# Side-chain recognition in a minibinder for protocadherin-15

The target is a cadherin domain of human protocadherin-15.

Target sequence: PATIVAIDEESRNGTILVDNMLIKGTAGGPDPTIELSLKDNVDYWVLMDPVKQMLFLNSTGRVLDRDPPMNIHSIVVQVQCINKKVGTIIYHEVRIVVRDRNDNSPTF

Starting binder sequence: HHQQQGGEEEAALAAQMAELEADYREVEPYLSEEERQDYREAQRRPTVQMIFYLNFLFAMVRAERAAQ

A model of the two together, with the target as the first chain:
Amino acid sequence: PATIVAIDEESRNGTILVDNMLIKGTAGGPDPTIELSLKDNVDYWVLMDPVKQMLFLNSTGRVLDRDPPMNIHSIVVQVQCINKKVGTIIYHEVRIVVRDRNDNSPTF
Amino acid sequence: HHQQQGGEEEAALAAQMAELEADYREVEPYLSEEERQDYREAQRRPTVQMIFYLNFLFAMVRAERAAQ
Repeated sequence: PATIVAIDEESRNGTILVDNMLIKGTAGGPDPTIELSLKDNVDYWVLMDPVKQMLFLNSTGRVLDRDPPMNIHSIVVQVQCINKKVGTIIYHEVRIVVRDRNDNSPTF
Repeated sequence: HHQQQGGEEEAALAAQMAELEADYREVEPYLSEEERQDYREAQRRPTVQMIFYLNFLFAMVRAERAAQ
């Protein structure tokens, strides 16, 4: 199953999507036990700090906009975790649902 | 439009927790007592962070077992 996170359109660059994924293990630093990365990260809307296990919005130089022509209602990425001890690879889908911030029309 | 976010988000989180039940039942015998407590607490008060944690935890345990 996917993890679903809701944010408002026009959210600021650096808006925290997931503050800490709490994945068992240490990513980054001098002796990591896991490797974390993002896959299917279209247009790089999501950034990850693997040490903090944080996901956050990348809207540098642009505005996340639900309305045409951008028309982004959701952002879907895969978090890949490689367990270095066992050698297994785990993918987890994160769906970011973009809410309408304007009062012009409701978000469904 | 955004004035009633709490109830809808809470219901969505509960639904996501319900989707984890089958996975939990499969991996529960291989979890630590702390990890079982994490699941029980998430059942009572789910958060995005806890759902993320549990998904990865259960997937890792399942993958580790398949590799044996």

Nothing here was tested at the bench; every structure and every effect on binding is a computed prediction.

## The target's D19–N20 loop and first strand

Round 1 makes Q49N in helix 3 of the binder, which is predicted to bind better than the starting design. Q49 hydrogen-bonds to the backbone of target N20 and rests against target N20 and L22. Asparagine keeps the backbone bond and the L22 contact and adds a hydrogen bond to target D19, while binder F52 slips away from target V79. An amide held one methylene closer to the helix seems to suit this polar loop. The N49 design becomes the current lead.

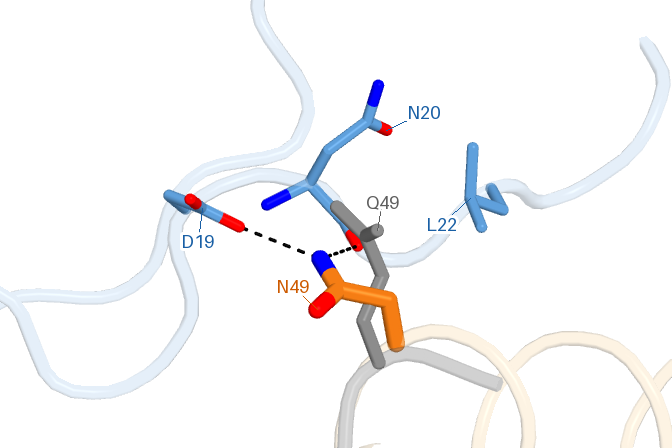
Q49N beside target D19, N20 and L22, with the old side chain in gray, the new one in orange and the target's residues in blue. These views use one predicted model apiece and draw its polar contacts as dashes; a bond that most other predictions lack is treated as absent in the text.

For round 2, consider Q4D+Q16Y. Relative to the current lead, predicted affinity is sharply lowered, and the binder has no reliable placement on the target. Binder Q4, in a loop, had no lasting contact, but Q16 in helix 1 lay against target I4 and hydrogen-bonded to its backbone. A tyrosine ring may be unable to reproduce that fit, though the new charge at position 4 could also contribute. Neither mutation is kept.

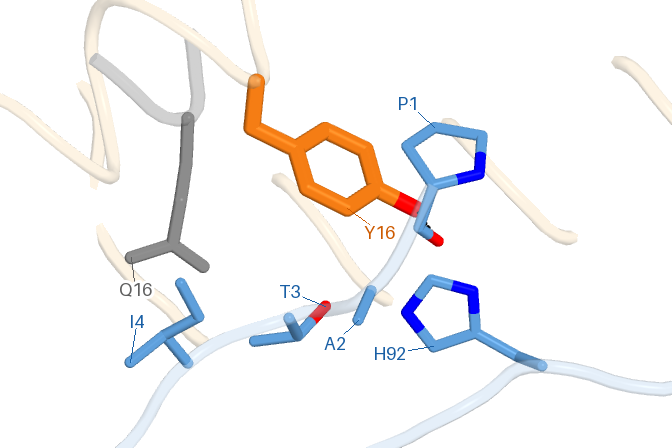
Q16Y with target P1, A2, T3, I4 and H92.

Introduced in round 3, A12L+A59L gives a predicted affinity that is greatly improved. Binder A12 in helix 1 had no persistent partner, whereas leucine reaches target I4. In helix 3, A59 met only target I90, and leucine extends to H92 as well. Binder F52 also shifts, leaving target V18 for I23 and V79. Both leucines plausibly bury strand surface that alanine left uncovered, but their shares of the gain cannot be separated. Both enter the current lead.

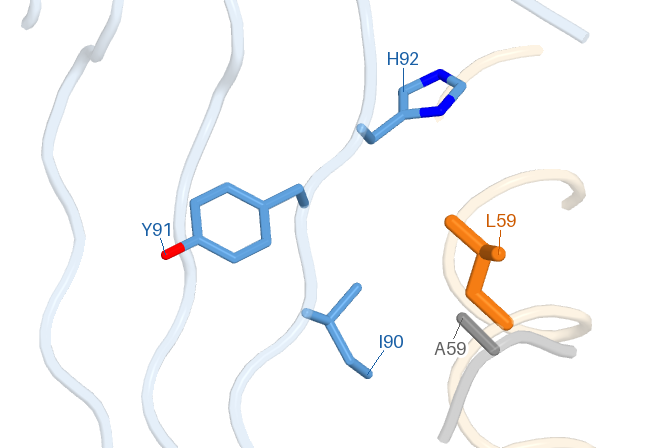
A59L with target I90, Y91 and H92.

## The binder's N-terminal loop and helix 3

In round 4, grafting Q5M+M50A onto the current lead is expected to loosen its grip on the target. Binder Q5 grazed target D8 and R99, and M50 in helix 3 just reached target L22; neither replacement holds a contact. Methionine is a poor chemical match for a charged patch, and alanine gives up nonpolar surface, but such faint contacts explain the loss only in part. The pair is dropped.

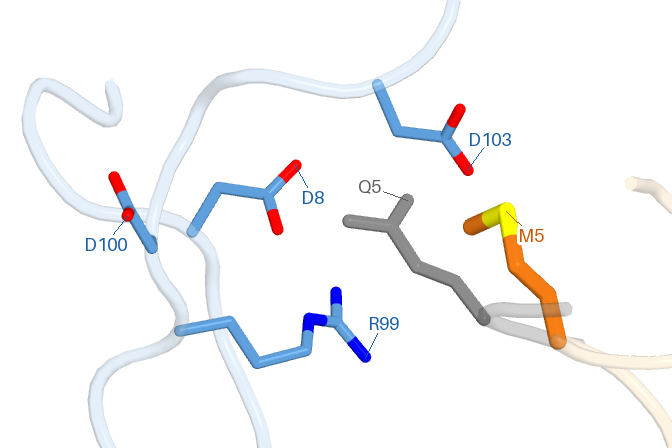
Q5M near target D8, R99, D100 and D103.

Round 5 tries V48A+N49Q, which probably binds far worse than the current lead and yields no dependable model of the complex. Binder V48 lightly contacted target T3, I4, V5, L17 and V18, and N49 hydrogen-bonded to target D19 and N20. The pair shrinks the nonpolar side chain and reverses round 1. Since the starting design docked with Q49, the alanine may add to the damage, but it is never tested alone. V48 and N49 stay.

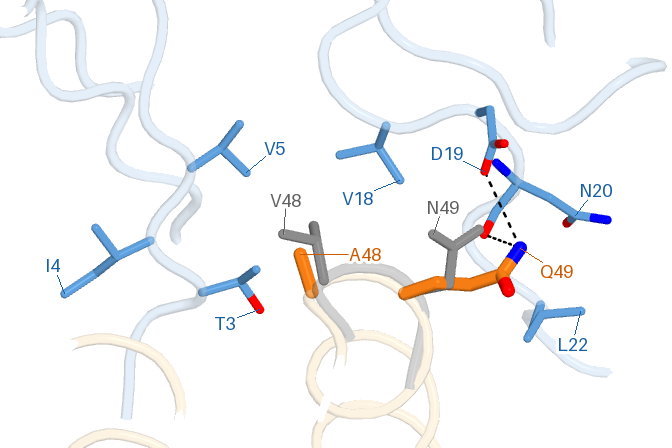
V48A+N49Q with target T3, I4, V5, V18, D19, N20 and L22.

Consider L12V+L59K in round 6. The binder's computed affinity falls below that of the current lead. Valine still contacts target I4. Lysine stays against target I90 and hydrogen-bonds to H92 and the backbone of Y91. Elsewhere, binder Q16 gains target T3, Y53 forms a backbone hydrogen bond with target M21, and F52 returns from target I23 and V79 to V18. The new polar bonds may not repay the loss of nonpolar packing and the cost of taking a lysine partly out of water. Both leucines remain.

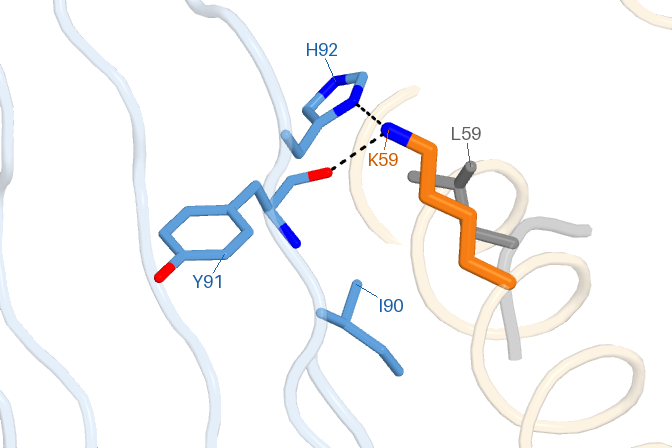
L59K with target I90, Y91 and H92.

Built into the binder in round 7, N49H+A63N leaves predicted affinity severely compromised. Histidine leans on target L22 but loses the hydrogen bonds that N49 made to target D19 and N20. Farther along helix 3, position 63 trades a glancing contact with target T88 for equally faint ones with I89 and I90. The lost bonds are the more visible change and agree with a preference for asparagine at 49, although A63N may share the blame. The current lead stands.

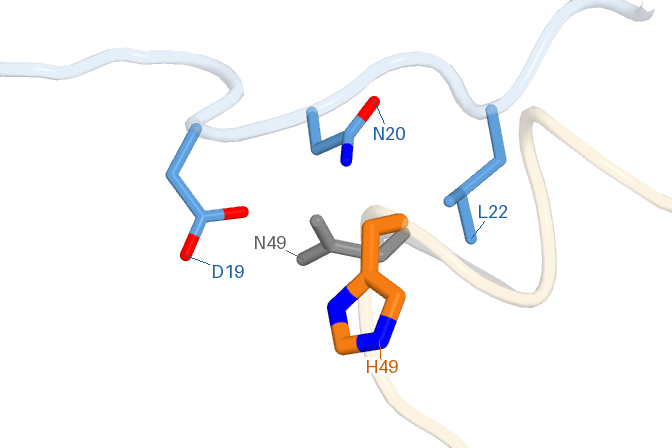
N49H beside target D19, N20 and L22.

## Around target P1, T3 and H92

Round 8 grafts Q16F+N55F onto the current lead, and the modelled grip weakens greatly, with no trustworthy docked arrangement. Binder Q16 hydrogen-bonded to the backbone of target I4, while N55 in helix 3 bonded to target T3 and lay against H92. Phenylalanine can make neither bond and needs more room. As in round 2, an aromatic ring at 16 accompanies a large loss, but again it does not come alone. Both mutations are discarded.

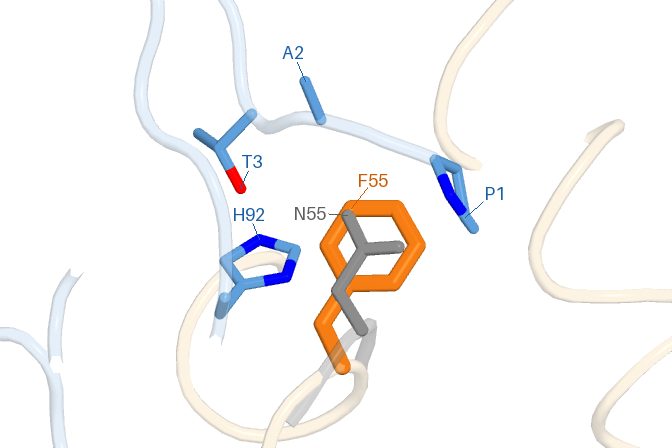
N55F with target P1, A2, T3 and H92.

Relative to the current lead, round 9's I51Q+N55H probably binds much worse. Binder position 51 only skims target T3 with either side chain. H55 keeps the contact with target H92 and reaches P1, but the hydrogen bond to T3 disappears. Binder F52 and Y53 rearrange as in round 6, with F52 leaving target I23 and V79. A ring at 55 may unsettle the neighboring packing, or a polar residue at 51 may be costly. Neither is carried forward.

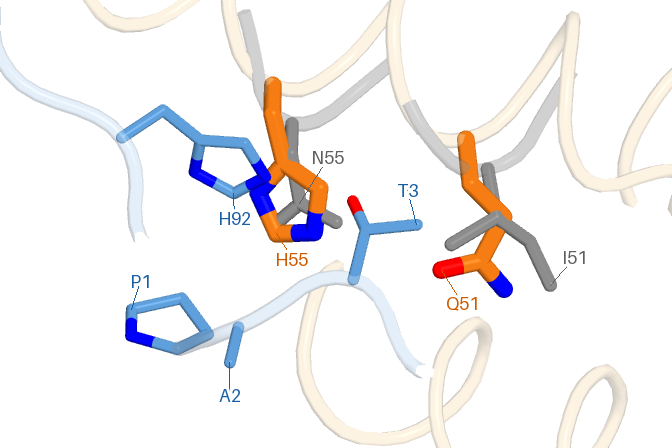
I51Q+N55H with target P1, A2, T3 and H92.

Take D23Y+M50L for round 10. Predicted affinity is lowered by a wide margin. In helix 1, tyrosine makes fuller contact with target P1 than binder D23 did, while leucine at 50 loses methionine's faint contact with target L22. These small changes do not account for so large a drop. M50 was also replaced in round 4, which makes it a suspect, but only in company with other mutations. The current lead is unchanged.

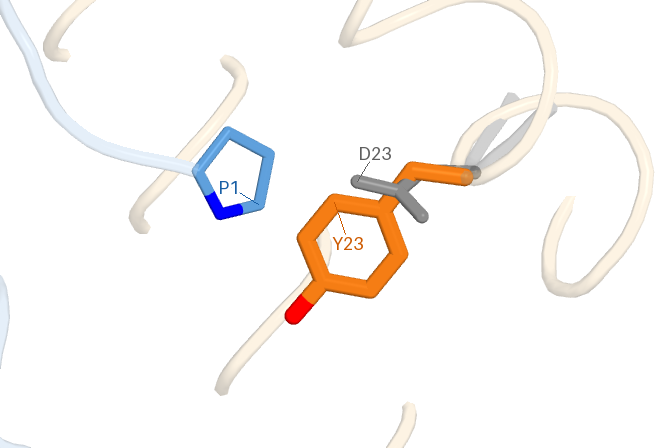
D23Y beside target P1.

## Target R99 and the strands around C81 and I90

Introduced in round 11, Q5H+F56V gives a computed affinity that is improved. Histidine settles against target R99, which binder Q5 only brushed. In helix 3, valine retains F56's contacts with target C81, I90 and H92 but gives up I23.

The interface adjusts more widely. Binder E34 and D38 in helix 2 replace E35 in salt bridges to target K24, and V48 closes on target V18. Binder N49 loses its bond to target D19, and Y53 leaves target L22. A smaller residue at 56 may let the helices seat differently, though H5 could also contribute. Both mutations join the current lead.

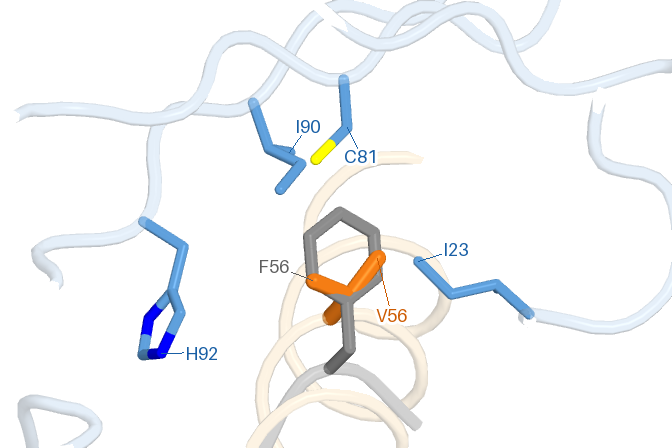
F56V with target I23, C81, I90 and H92.

In round 12, placing E9D in the current lead is predicted to leave its grip essentially unchanged. The shorter acid in helix 1 preserves the salt bridge to target R99, and binder Y53 picks up target K24. The flexible arginine can apparently meet a carboxylate at either length. With no clear gain, E9 stays.

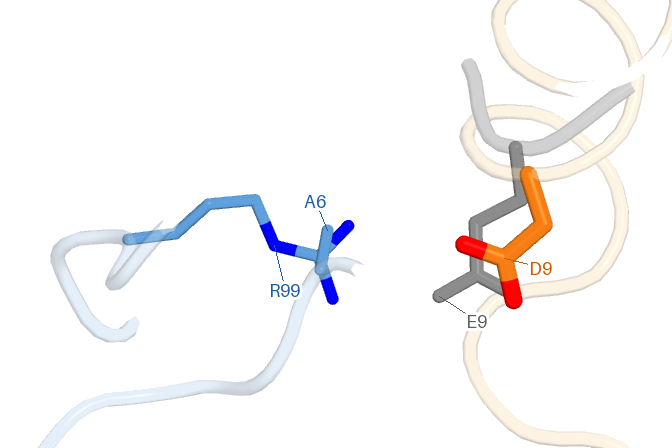
E9D with target A6 and R99.

Round 13 brings V48Y+M60Y, which probably binds about as well as the current lead. Y48 keeps target V5 and exchanges V18 for I4. Y60 covers most of methionine's patch, apart from target I82, and hydrogen-bonds to the backbone of target C81 and N83. Binder M50 gains target I23, but binder E19, F52 and E64 lose links to target P1, T3 and N83, respectively. There seems to be room for both rings, with gains and losses perhaps cancelling. The pair is not adopted.

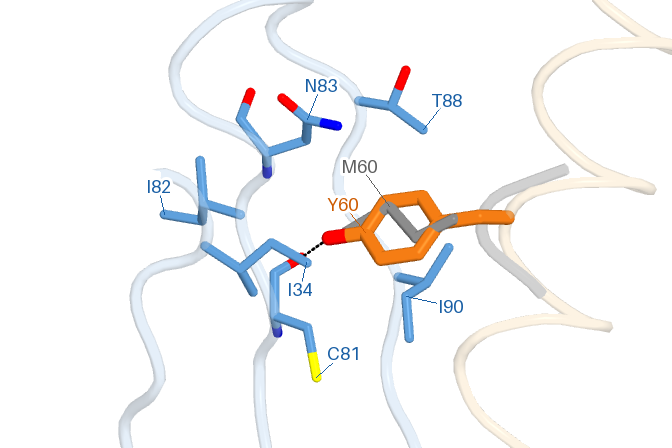
M60Y with target I34, C81, I82, N83, T88 and I90.

Consider H5E in round 14. Modelled affinity is neither clearly raised nor lowered. Glutamate still lies against target R99 but brings its charge close to the like charge of target D8, and binder M60 loses target I34. Repulsion from D8 may offset any attraction to R99. The result also suggests that histidine is not uniquely suited here, though the current lead keeps it.

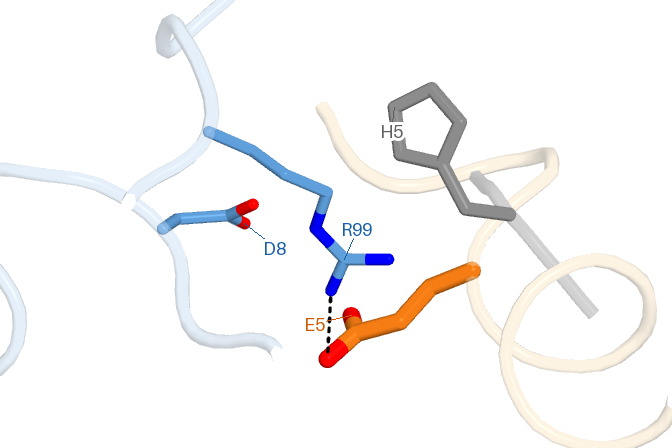
H5E near target D8 and R99.

## Helix 2 and the two ends of helix 3

With E41Q+V48I introduced in round 15, predicted affinity is conserved. Binder position 41 in helix 2 has no stable contact with the target before or after. Isoleucine meets target V5 and V18 just as valine did, while binder I51 loses target T3. The extra carbon appears to fit without finding a new partner. E41 and V48 are retained.

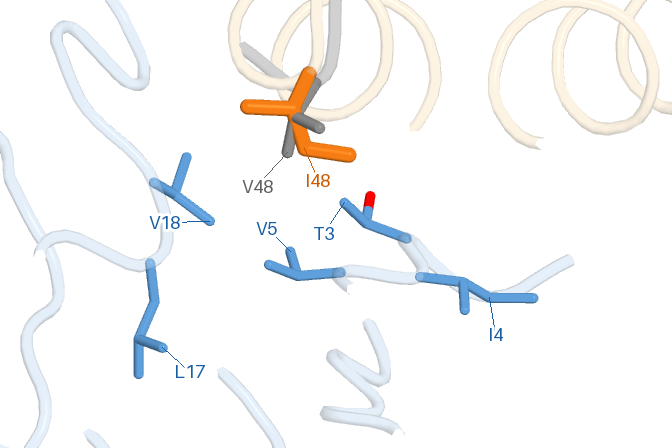
V48I with target T3, I4, V5, L17 and V18.

Grafting E64R onto the current lead in round 16 leaves the expected grip much as it was. Binder E64, near the end of helix 3, hydrogen-bonded to target N83 and rested on T88; arginine lies against target V86 instead. Binder Y53 gains target K24, and I51 loses target T3. Tolerance of a charge reversal suggests that this edge position depends little on any one interaction. E64 stays.

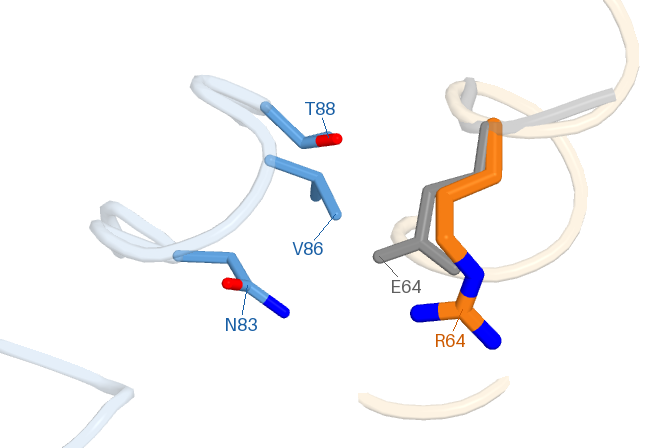
E64R with target N83, V86 and T88.

Relative to the current lead, M60F in round 17 probably binds about the same. Phenylalanine covers the same target residues as methionine, namely I34, C81, I82, N83, T88 and I90, while binder I51 again loses target T3. Together with the tyrosine of round 13, this suggests a patch that accepts large side chains of differing shape. M60 is kept.

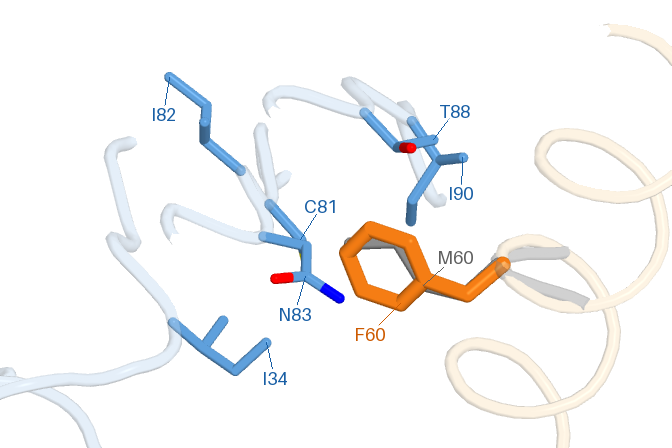
M60F with target I34, C81, I82, N83, T88 and I90.

## The whole interface

The best design is the lead from round 11, carrying Q5H+A12L+Q49N+F56V+A59L. It is predicted to bind far better than the starting design, and its interface is modelled with confidence.

Final binder sequence: HHQQHGGEEEALLAAQMAELEADYREVEPYLSEEERQDYREAQRRPTVNMIFYLNVLFLMVRAERAAQ

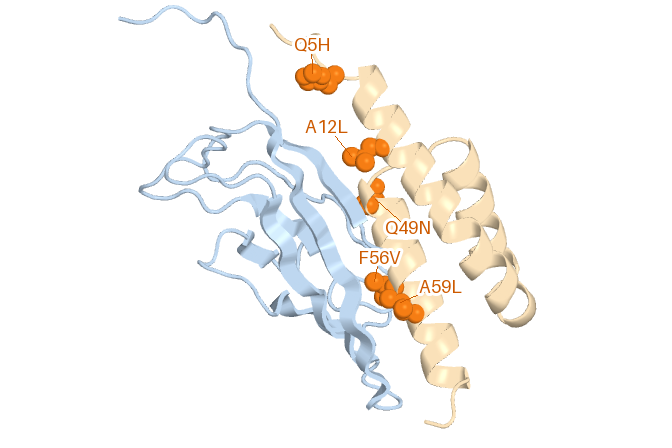
The final complex, with the target in pale blue, the binder in pale orange and the side chains that differ from the start as orange spheres.

The predictions favor a largely nonpolar helix 3 laid across the target's strands. Binder F52 sits among target T3, M21, V79, H92 and V94, with Y53 against target I23. A compact valine at 56 and a leucine at 59 cover target I90 and H92. Position 60 takes a large residue, methionine or an aromatic, over target I34, C81 and their neighbors. At 48, valine or something larger serves beside target V5. Helix 1 adds L12 against target I4.

Around this core, the favored polar residues are Q16 for the backbone of target I4, N55 beside target H92, an acid at 9 for target R99, and acids in helix 2 for target K24. Asparagine is preferred at 49, even though its bond to target D19 does not persist in the final model. Binder positions 41 and 64 look permissive, and position 5 accepts histidine or glutamate.

The modelled losses argue against rings at binder positions 16, 23, 49 and 55, alanine at 48, lysine at 59 and replacement of M50. Each of these was tried only alongside another mutation, so they are cautions about likely causes. New hydrogen bonds or fuller contacts alone do not ensure stronger predicted binding; this target appears to favor close nonpolar packing that leaves room for the small polar side chains around it.